The target is a DRBM domain-containing protein from Prevotella intermedia, possibly a single domain of it: MGNPIIRLGELTQRYYGKNIETEVVGQTGPDHCPEIKVRITMPNGEYEEATGSNKKVAKQKAAERLLKRFQDILFDRE

The starting binder is a nanobody (VHH) of 122 residues: QVQLQESGGGLVQPGGSLRLSCSASGSSFPINIFGWYRQALGKQRELVANIMANGEAPYIDSVKGRFTISRDNAKNMVYLQMNSLKPEDTAVYFCNAVKLILSGRRRSESYWGQGTQVTVSS

Backbone model:
């Protein structure tokens, strides 16, 4: 099982010729125990959001959701 | 929906060259995969080459070294440069475009051009 952010970047470059874009779109909870919300946007405007204890954790979860969408297409075509 | 328009076919002598072009309209983003297929009279349509948005381009063995696929992502154009043409390259050549649908029911959508005739004859 590889790094989902790296894997998503590789697929995005292959099939869209561009990189993903990442942004923090929300933060809740107290400063010492925050819940960070990240959005990853594909070059075509499709996106996923996820939350985590920091930006990296949230980004990894969002990347896993987008990877699932690719897997649903790429493995189902055969 | 995506519409494809091919051009560049014709009659050429063996050893000659042709350049096929295909434009995709109806998409504001780069097509995920372009392909060229061909169908000779009495035969099944066969893949010639694909090209990904990053430029990765697999070919069938019979055209390696003679054909080059390329694309212009900004214009949603794909090209096939055909050199050292042989009579067995005679076929109708079809442009293919594939979009990956990542929302709703995830799927690939495939679109085809009308085809352009390539004839290699003395």
């Amino acid at each position: 099982m590889g790094n989902p952010i790296i894997r998503l970047g590789e697929l995005t470059q292959r099939y869209y010729g561009k990189n993903i874009e990442t942004e923090v779109v929300g933060q809740t909870g107290p400063d010492h125990c925050p819940e960070i919300k990240v959005r990853i946007t594909m070059p075509n405007g499709e996106y996923e959001e996820a939350t985590g204890s920091n930006k990296k954790v949230a980004k990894q979860k969002a990347a896993e959701r987008l990877l699932k969408r690719f897997q649903d297409i790429l493995f189902d075509r055969e | 929906q995506v519409q494809l328009q091919e051009s560049g076919g014709g009659l050429v002598q063996p050893g000659g060259s042709l350049r096929l072009s295909c434009s995709a309209s109806g998409s504001s983003f780069p097509i995920n995969i372009f392909g060229w297929y061909r169908q000779a009279l009495g035969k099944q349509r066969e893949l010639v080459a694909n090209i990904m948005a990053n430029g990765e381009a697999p070919y069938i063995d019979s055209v390696k070294g003679r054909f080059t696929i390329s694309r212009d992502n900004a214009k949603n154009m794909v090209y096939l440069q055909m050199n050292s043409l042989k009579p067995e390259d005679t076929a109708v050549y079809f442009c293919n475009a594939v979009k990956l649908i990542l929302s709703g029911r995830r799927r690939s959508e495939s679109y085809w051009g009308q085809g352009t005739q390539v004839t290699v004859s003395s």

Both chains are numbered sequentially, without an antibody numbering scheme. The site on the target comprises a helical stretch from Gln13 to Tyr16, another bearing Arg69, Phe70, Asp72 and Ile73, and a loop and strand bearing Asn44 and Glu46. The nanobody's CDR1 and CDR2 loops gather around target Arg14 and Tyr15, while CDR3 lays two leucines against target Phe70 and Ile73.

No binding was measured; all structures and effects come from a structure prediction model. Each mutant is made from and compared with the working design, the best so far, and its replacements are carried forward only where stated.

## Mutant 1: p.Arg106Leu

In CDR3, Arg106 forms a salt bridge with target Asp72 and rests against target Ile73 and the like-charged Arg69. Predicted binding with p.Arg106Leu worsens sharply, and no reliable complex emerges. Losing the salt bridge need not be the cause, since a branched side chain may simply fit poorly here.

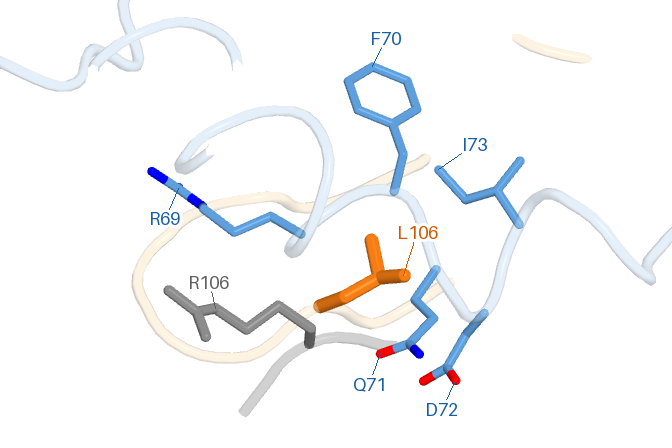
The p.Arg106Leu site, with the old side chain gray, the new one orange, and target residues including Arg69, Asp72 and Ile73 blue. Here and below, any dashes link polar atoms that lie close in one sampled model; the text goes by what most predictions agree on, which may be fewer bonds.

## Mutant 2: p.Phe29Tyr/p.Asn32Lys/p.Arg107Lys

In CDR1, Phe29 lies against target Asn44, and Asn32 touches target Tyr15 and hydrogen-bonds to its backbone. Arg107 of CDR3 grazes target Ile73. Together, the replacements greatly lower predicted affinity. The binder cannot be placed with confidence, and no single change can be blamed.

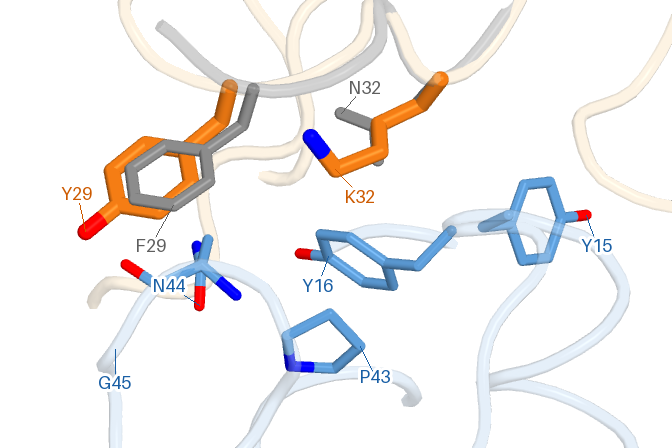
Replacements p.Phe29Tyr/p.Asn32Lys, overlaid on the earlier pose, near target Tyr15, Tyr16 and Asn44.

## Mutant 3: p.Phe29Met/p.Pro30Gly/p.Ala53Pro

Binder Phe29 meets target Asn44, and its neighbor Pro30 brushes target Tyr16. Ala53 of CDR2 sits against target Tyr15 and Tyr16 and shares a backbone hydrogen bond with target Arg14. When all three are replaced, modelled binding drops.

Neither new CDR1 residue keeps a steady contact. Binder Pro53 and Asn54 both lack the backbone bonds to target Arg14, although CDR3 gains others to target Tyr16 and Asn44. Proline has no amide hydrogen and restricts the backbone, which may contribute to the loss.

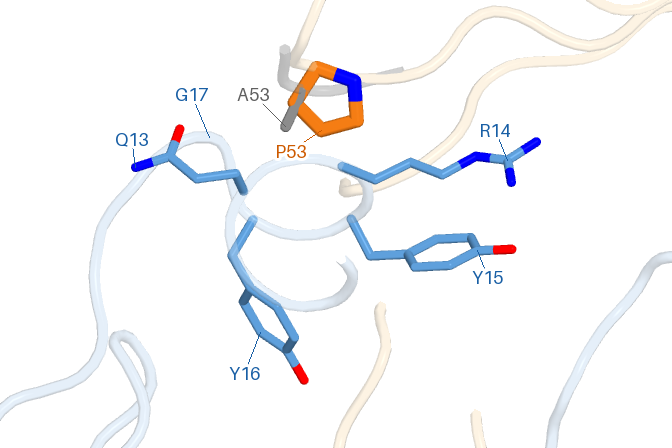
Replacement p.Ala53Pro beside target Arg14, Tyr15 and Tyr16.

## Mutant 4: p.Ala53Lys/p.Glu56Ile/p.Arg106Lys

Binder Ala53 and Glu56 hold target Arg14 by a backbone bond and a salt bridge, respectively, while binder Arg106 pairs with target Asp72. Computed binding with these replacements worsens greatly, leaving no dependable pose. Crowding at position 53 and the loss of charge pairing with target Arg14 are plausible causes, but neither is isolated.

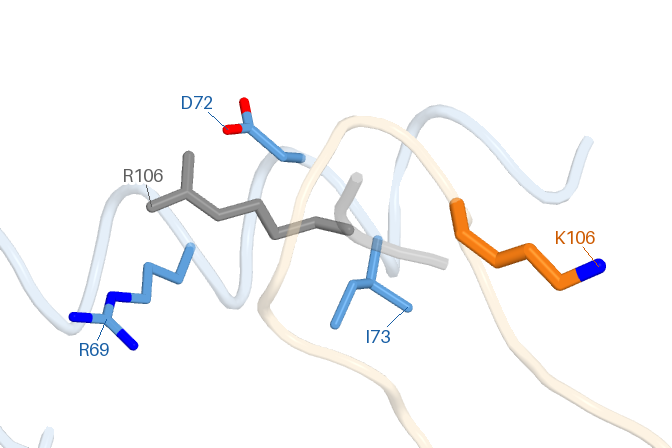
Replacement p.Arg106Lys, overlaid on the earlier pose, near target Arg69, Asp72 and Ile73.

## Mutant 5: p.Asn54Ala/p.Leu100Pro/p.Leu102Asn

Asn54 of CDR2 contacts target Gln13 and Arg14, and both CDR3 leucines cover target Phe70 and Ile73. The effect of this combination is a steep fall in predicted affinity, with no trustworthy complex. Proline and polar asparagine are probably poor substitutes on a hydrophobic surface, though the CDR2 change may also matter.

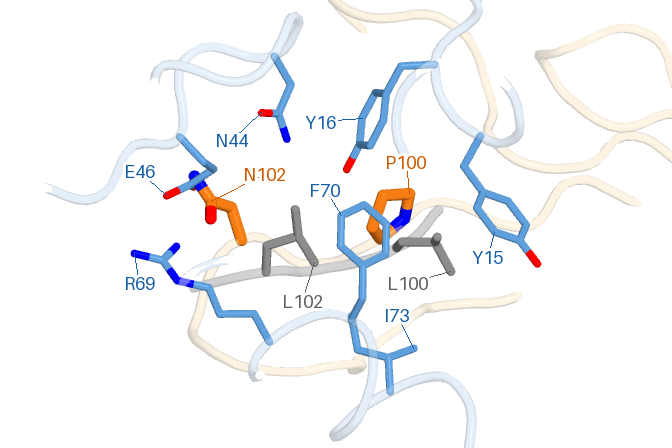
Replacements p.Leu100Pro/p.Leu102Asn, overlaid on the earlier pose, near target Tyr15, Phe70 and Ile73.

## Mutant 6: p.Leu102Met

Binder Leu102 lies among target Tyr16, Arg69, Phe70 and Ile73, its backbone hydrogen-bonded to that arginine. With methionine in its place, binding rises according to the model, and p.Leu102Met enters the working design.

Met102 keeps these contacts except the one with target Tyr16, so the contacts alone do not explain the gain. A flexible, unbranched side chain may settle more easily against the helix.

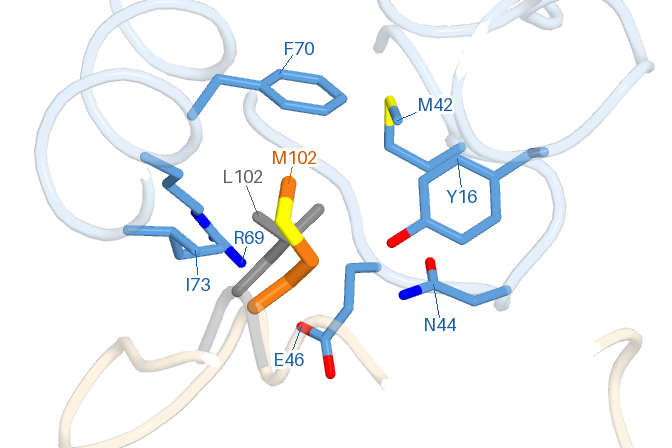
Replacement p.Leu102Met among target Tyr16, Glu46, Arg69, Phe70 and Ile73.

## Mutant 7: p.Asn32Arg

Asn32 of CDR1 hydrogen-bonds to the backbone of target Tyr15. Predicted binding with p.Asn32Arg worsens markedly, and the binder's placement becomes uncertain. A bond to the target's main chain demands a particular reach, which the long, charged arginine probably exceeds.

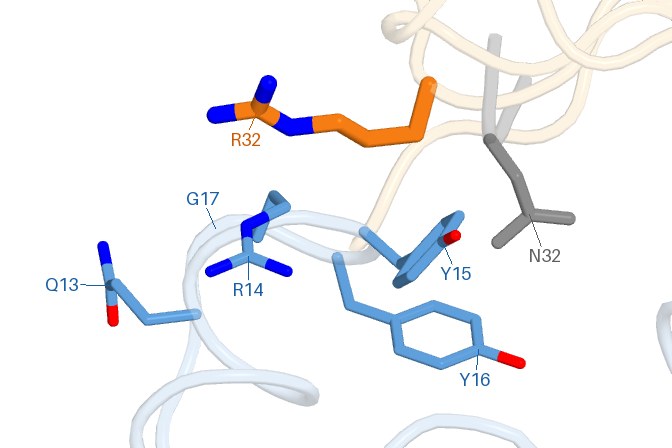
Replacement p.Asn32Arg beside target Arg14, Tyr15 and Tyr16.

## Mutant 8: p.Ser110Asn

Ser110 of CDR3 has no lasting contact with the target. The replacement leaves predicted affinity about the same and is not adopted here. Asn110 also stays clear, so the exchange of small polar residues probably goes unfelt at the interface.

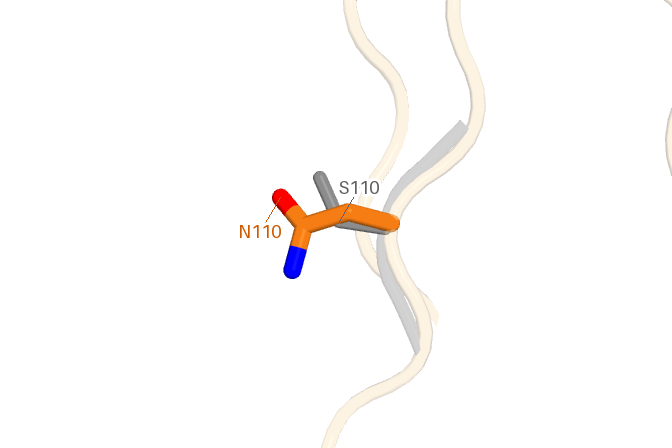
Replacement p.Ser110Asn, with no target residue near enough to draw.

## Mutant 9: p.Arg105Lys

Arg105, also in CDR3, has no steady partner on the target. When lysine is tried, modelled binding holds steady. Lys105 preserves the positive charge and likewise finds no partner, which probably accounts for the tolerance.

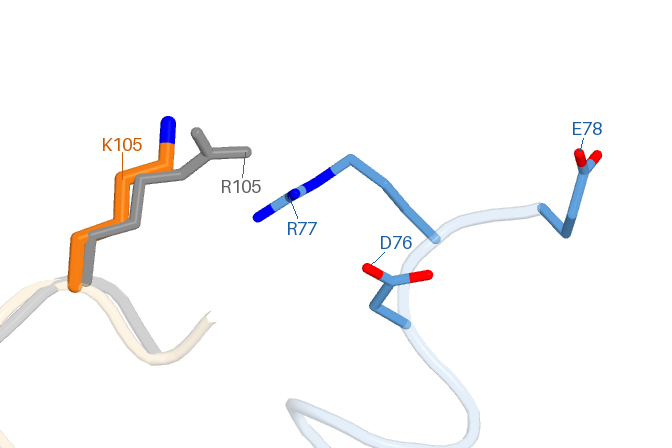
Replacement p.Arg105Lys with target Asp76, Arg77 and Glu78.

## Mutant 10: p.Arg106Ala

Binder Arg106 still bridges to target Asp72 while lying against target Arg69 and Ile73. Predicted binding with p.Arg106Ala improves, and the replacement joins p.Leu102Met in the working design.

Ala106 gives up the salt bridge but still touches target Arg69 and Ile73. Binder Phe29 gains contact with target Tyr16 and Pro43, and binder Met102 gains a backbone bond to target Glu46 while leaving Ile73. Relief of charge repulsion cannot be the whole explanation, because leucine also removes the charge in mutant 1. Small size probably matters too, although that mutant lacks Met102.

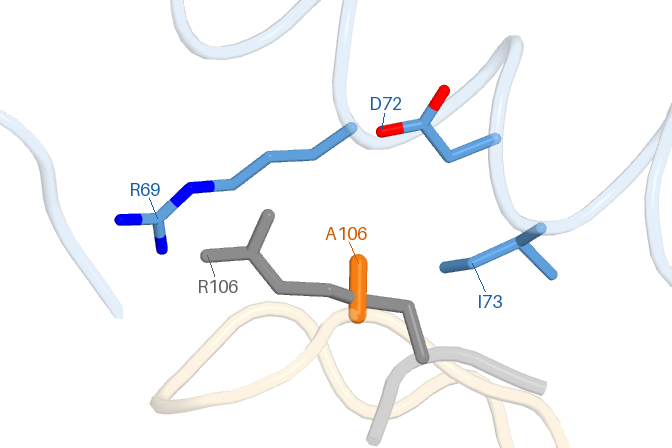
Replacement p.Arg106Ala facing target Arg69, Asp72 and Ile73.

## Mutant 11: p.Phe29Trp/p.Ala53Val/p.Ala106Ser

Binder Phe29 now touches target Tyr16, Pro43 and Asn44. Binder Ala53 adjoins target Arg14 through Tyr16, and binder Ala106 meets target Arg69 and Ile73. The three replacements lower computed affinity considerably.

Trp29 loses target Tyr16, Val53 adds target Gly17, and Ser106 hydrogen-bonds to target Arg69. Elsewhere, CDR3 gains contacts with target Tyr16 and Met42, but its Leu100 leaves target Phe70, and its Met102 loses target Leu66 and the bond to Glu46. The added bulk may shift the binder across the site.

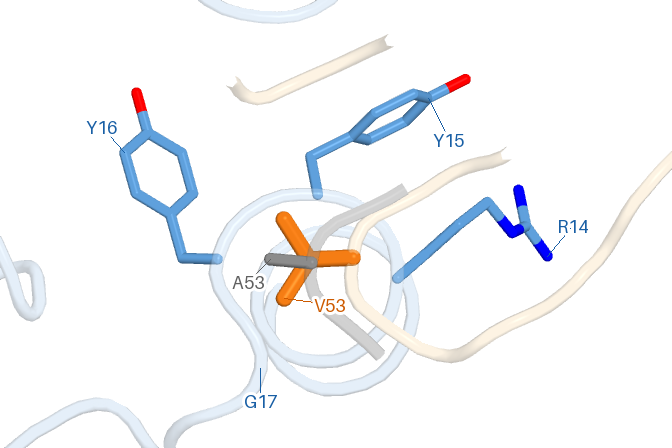
Replacement p.Ala53Val beside target Arg14 through Gly17.

## Mutant 12: p.Met102Tyr

Binder Met102 nestles among target Glu46, Leu66, Arg69 and Phe70, with backbone bonds to the two charged residues. When tyrosine is tried, modelled binding drops steeply and no credible pose remains. A rigid aromatic ring is probably too broad for a space that accepts leucine and methionine.

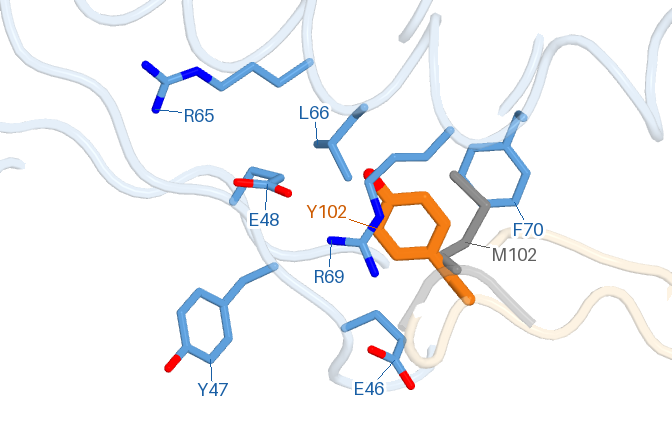
Replacement p.Met102Tyr among target Glu46, Leu66, Arg69 and Phe70.

## Mutant 13: p.Asn32Thr/p.Met52Asn/p.Arg105Gln

Binder Asn32 bonds to the backbone of target Tyr15, Met52 of CDR2 leans on target Arg14 and Tyr15, and binder Arg105 has no stable contact. Predicted binding with this set worsens greatly, without a reliable complex. Losing Asn32 is a reasonable suspect in light of mutant 7, but the effects cannot be separated.

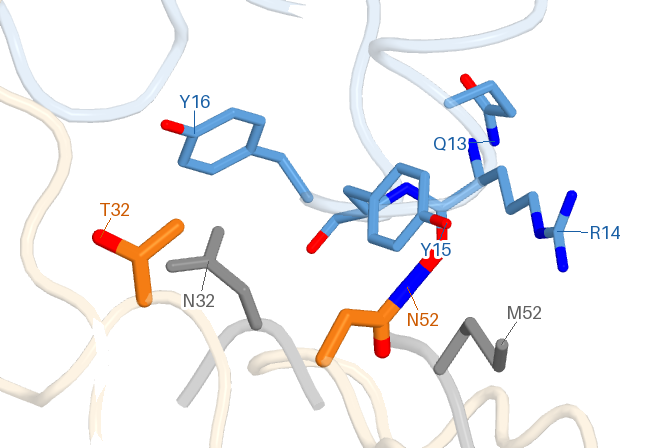
Replacements p.Asn32Thr/p.Met52Asn near target Gln13 through Tyr16.

## Mutant 14: p.Met52Thr

Here binder Met52, which rests on target Arg14 and Tyr15, changes alone. Threonine keeps predicted affinity essentially unchanged, so the working design stands. Thr52 retains both contacts and adds a hydrogen bond to the backbone of target Arg14, perhaps just offsetting its smaller nonpolar surface.

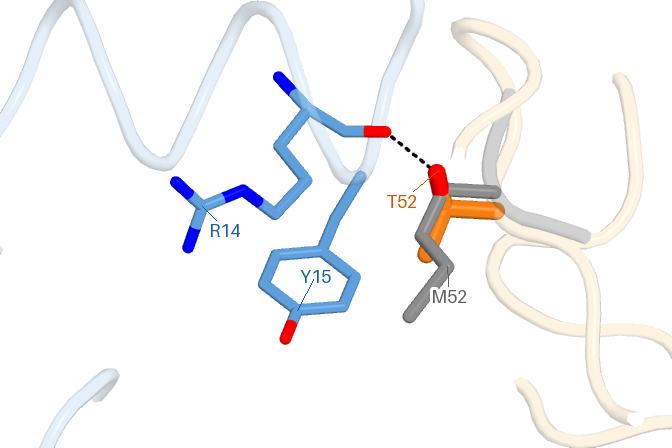
Replacement p.Met52Thr against target Arg14 and Tyr15.

## Mutant 15: p.Ser108Ala

Ser108 of CDR3 only skims target Ile73 and Arg77. With alanine in its place, binding holds steady according to the model. Ala108 keeps just the faint contact with target Ile73, suggesting that the serine hydroxyl contributes little.

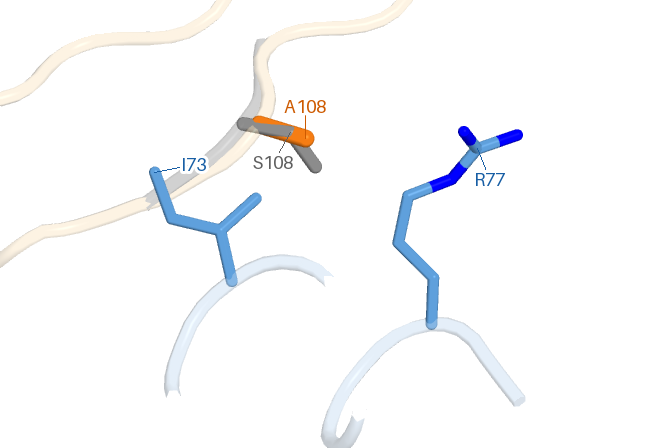
Replacement p.Ser108Ala near target Ile73 and Arg77.

## Mutant 16: p.Met52Thr/p.Leu100Phe/p.Ser110Asn

Binder Met52 contacts target Arg14 and Tyr15, binder Leu100 covers target Tyr15, Phe70 and Ile73, and binder Ser110 lies off the interface. Predicted binding with these replacements improves, and all three enter the working design.

Phe100 keeps the leucine's partners and also reaches target Tyr16 and Leu74. Thr52 again bonds to the backbone of target Arg14, and binder Met102 exchanges target Leu66 for Ile73. Because the other two replacements are individually neutral, the aromatic ring is the likeliest source of the gain, presumably by filling the hydrophobic patch more fully. It is not tested alone, however.

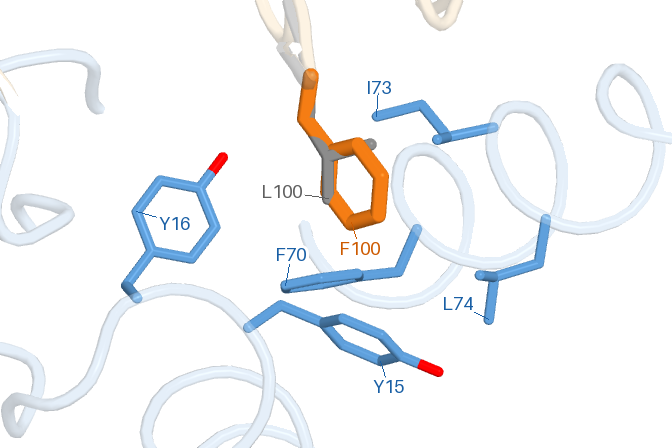
Replacement p.Leu100Phe among target Tyr15, Tyr16, Phe70, Ile73 and Leu74.

## Mutant 17: p.Val98Asp/p.Met102Ile/p.Ala106Ser

Within CDR3, Val98 grazes target Arg77; Met102 engages target Glu46, Arg69, Phe70 and Ile73; and Ala106 touches target Arg69 and Ile73. The combined effect is a large loss of predicted affinity, with the pose left unresolved. A new charge at 98, branching near the backbone at 102 or a hydroxyl at 106 could each disturb the loop.

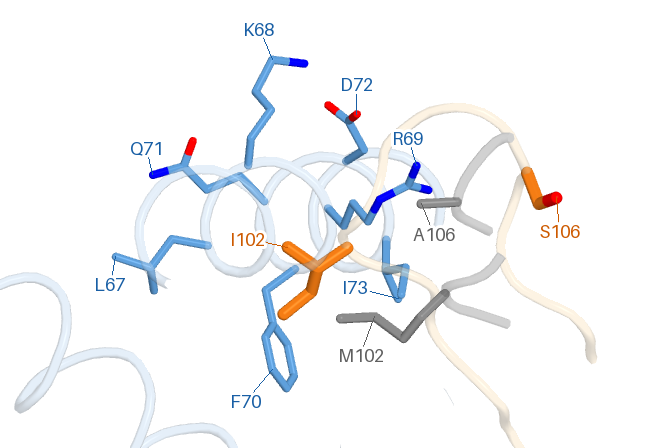
Replacements p.Met102Ile/p.Ala106Ser, overlaid on the earlier pose, near target Arg69, Phe70 and Ile73.

## Mutant 18: p.Arg107Leu

Arg107 of CDR3 makes only glancing contact with target Ile73. When leucine is tried, modelled binding drops sharply. Leu107 keeps that light touch, but binder Phe100 loses target Tyr16, and binder Met102 and Ser103 lose their backbone bonds to target Glu46. The arginine may therefore act indirectly, by supporting the shape of the loop.

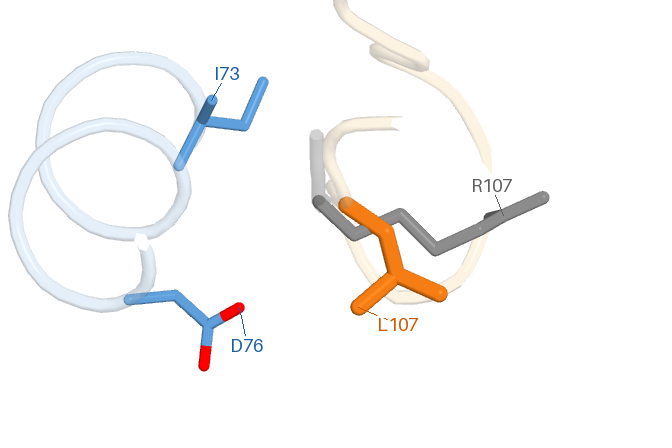
Replacement p.Arg107Leu near target Ile73 and Asp76.

## Mutant 19: p.Lys99Thr

Lys99 precedes Phe100 in CDR3 and makes no persistent target contact. Predicted binding with p.Lys99Thr holds, and the replacement is not retained. Thr99 is equally unengaged, consistent with a side chain outside the interface.

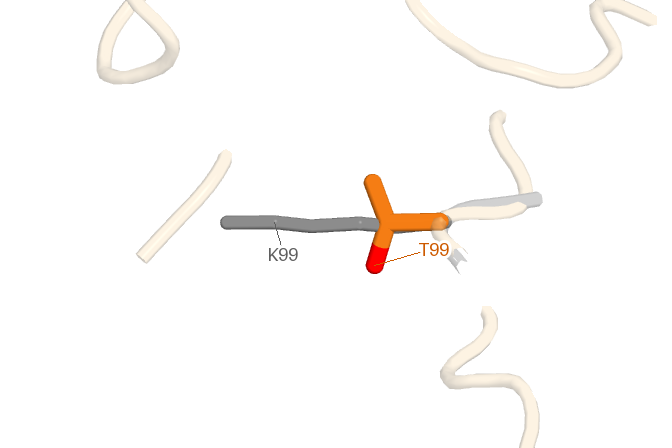
Replacement p.Lys99Thr, with no target residue near enough to draw.

## The resulting design

The best design overall carries p.Met52Thr/p.Leu100Phe/p.Leu102Met/p.Arg106Ala/p.Ser110Asn. It is predicted to bind far better than the starting nanobody, and its interface is modelled with confidence.

Its sequence is: QVQLQESGGGLVQPGGSLRLSCSASGSSFPINIFGWYRQALGKQRELVANITANGEAPYIDSVKGRFTISRDNAKNMVYLQMNSLKPEDTAVYFCNAVKFIMSGRARSENYWGQGTQVTVSS

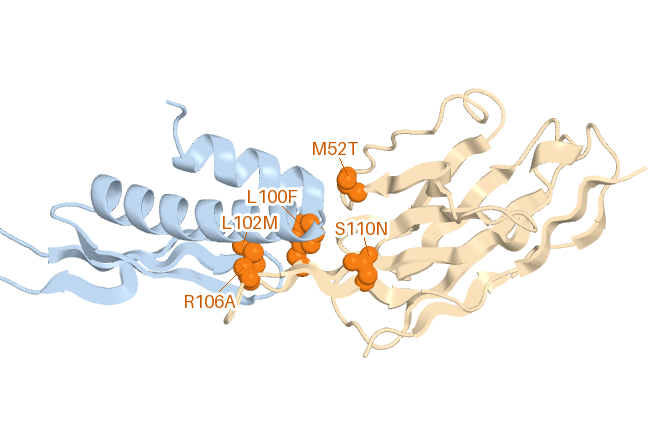
The whole final complex, with the target pale blue, the binder pale orange, and side chains that differ from the start as orange spheres.

The predictions favor a binder that covers the target's hydrophobic patch with CDR3. Binder position 100 suits a large nonpolar side chain, apparently phenylalanine, spanning target Tyr15, Tyr16, Phe70, Ile73 and Leu74. Position 102 favors flexible methionine, and position 106 favors small alanine even at the cost of a salt bridge. Between them, binder Met102, Ser103 and Gly104 supply hydrogen bonds to target Glu46 and Arg69.

Around target Arg14 and Tyr15, the favored binder keeps compact residues that hydrogen-bond to the target backbone: Asn32, Ala53 and Asn54. Its Glu56 pairs with target Arg14, its Phe29 and Ile33 add nonpolar contact, and its position 52 accepts either threonine or methionine.

The predictions argue against arginine at binder position 32, tyrosine at 102, and leucine at 106 or 107. Proline or larger residues at 53 are suspect, though only on the evidence of combined replacements. Positions 99, 105, 108 and 110 tolerate the changes tried, whereas Arg107 is best kept: a residue that scarcely meets the target may still position those that do.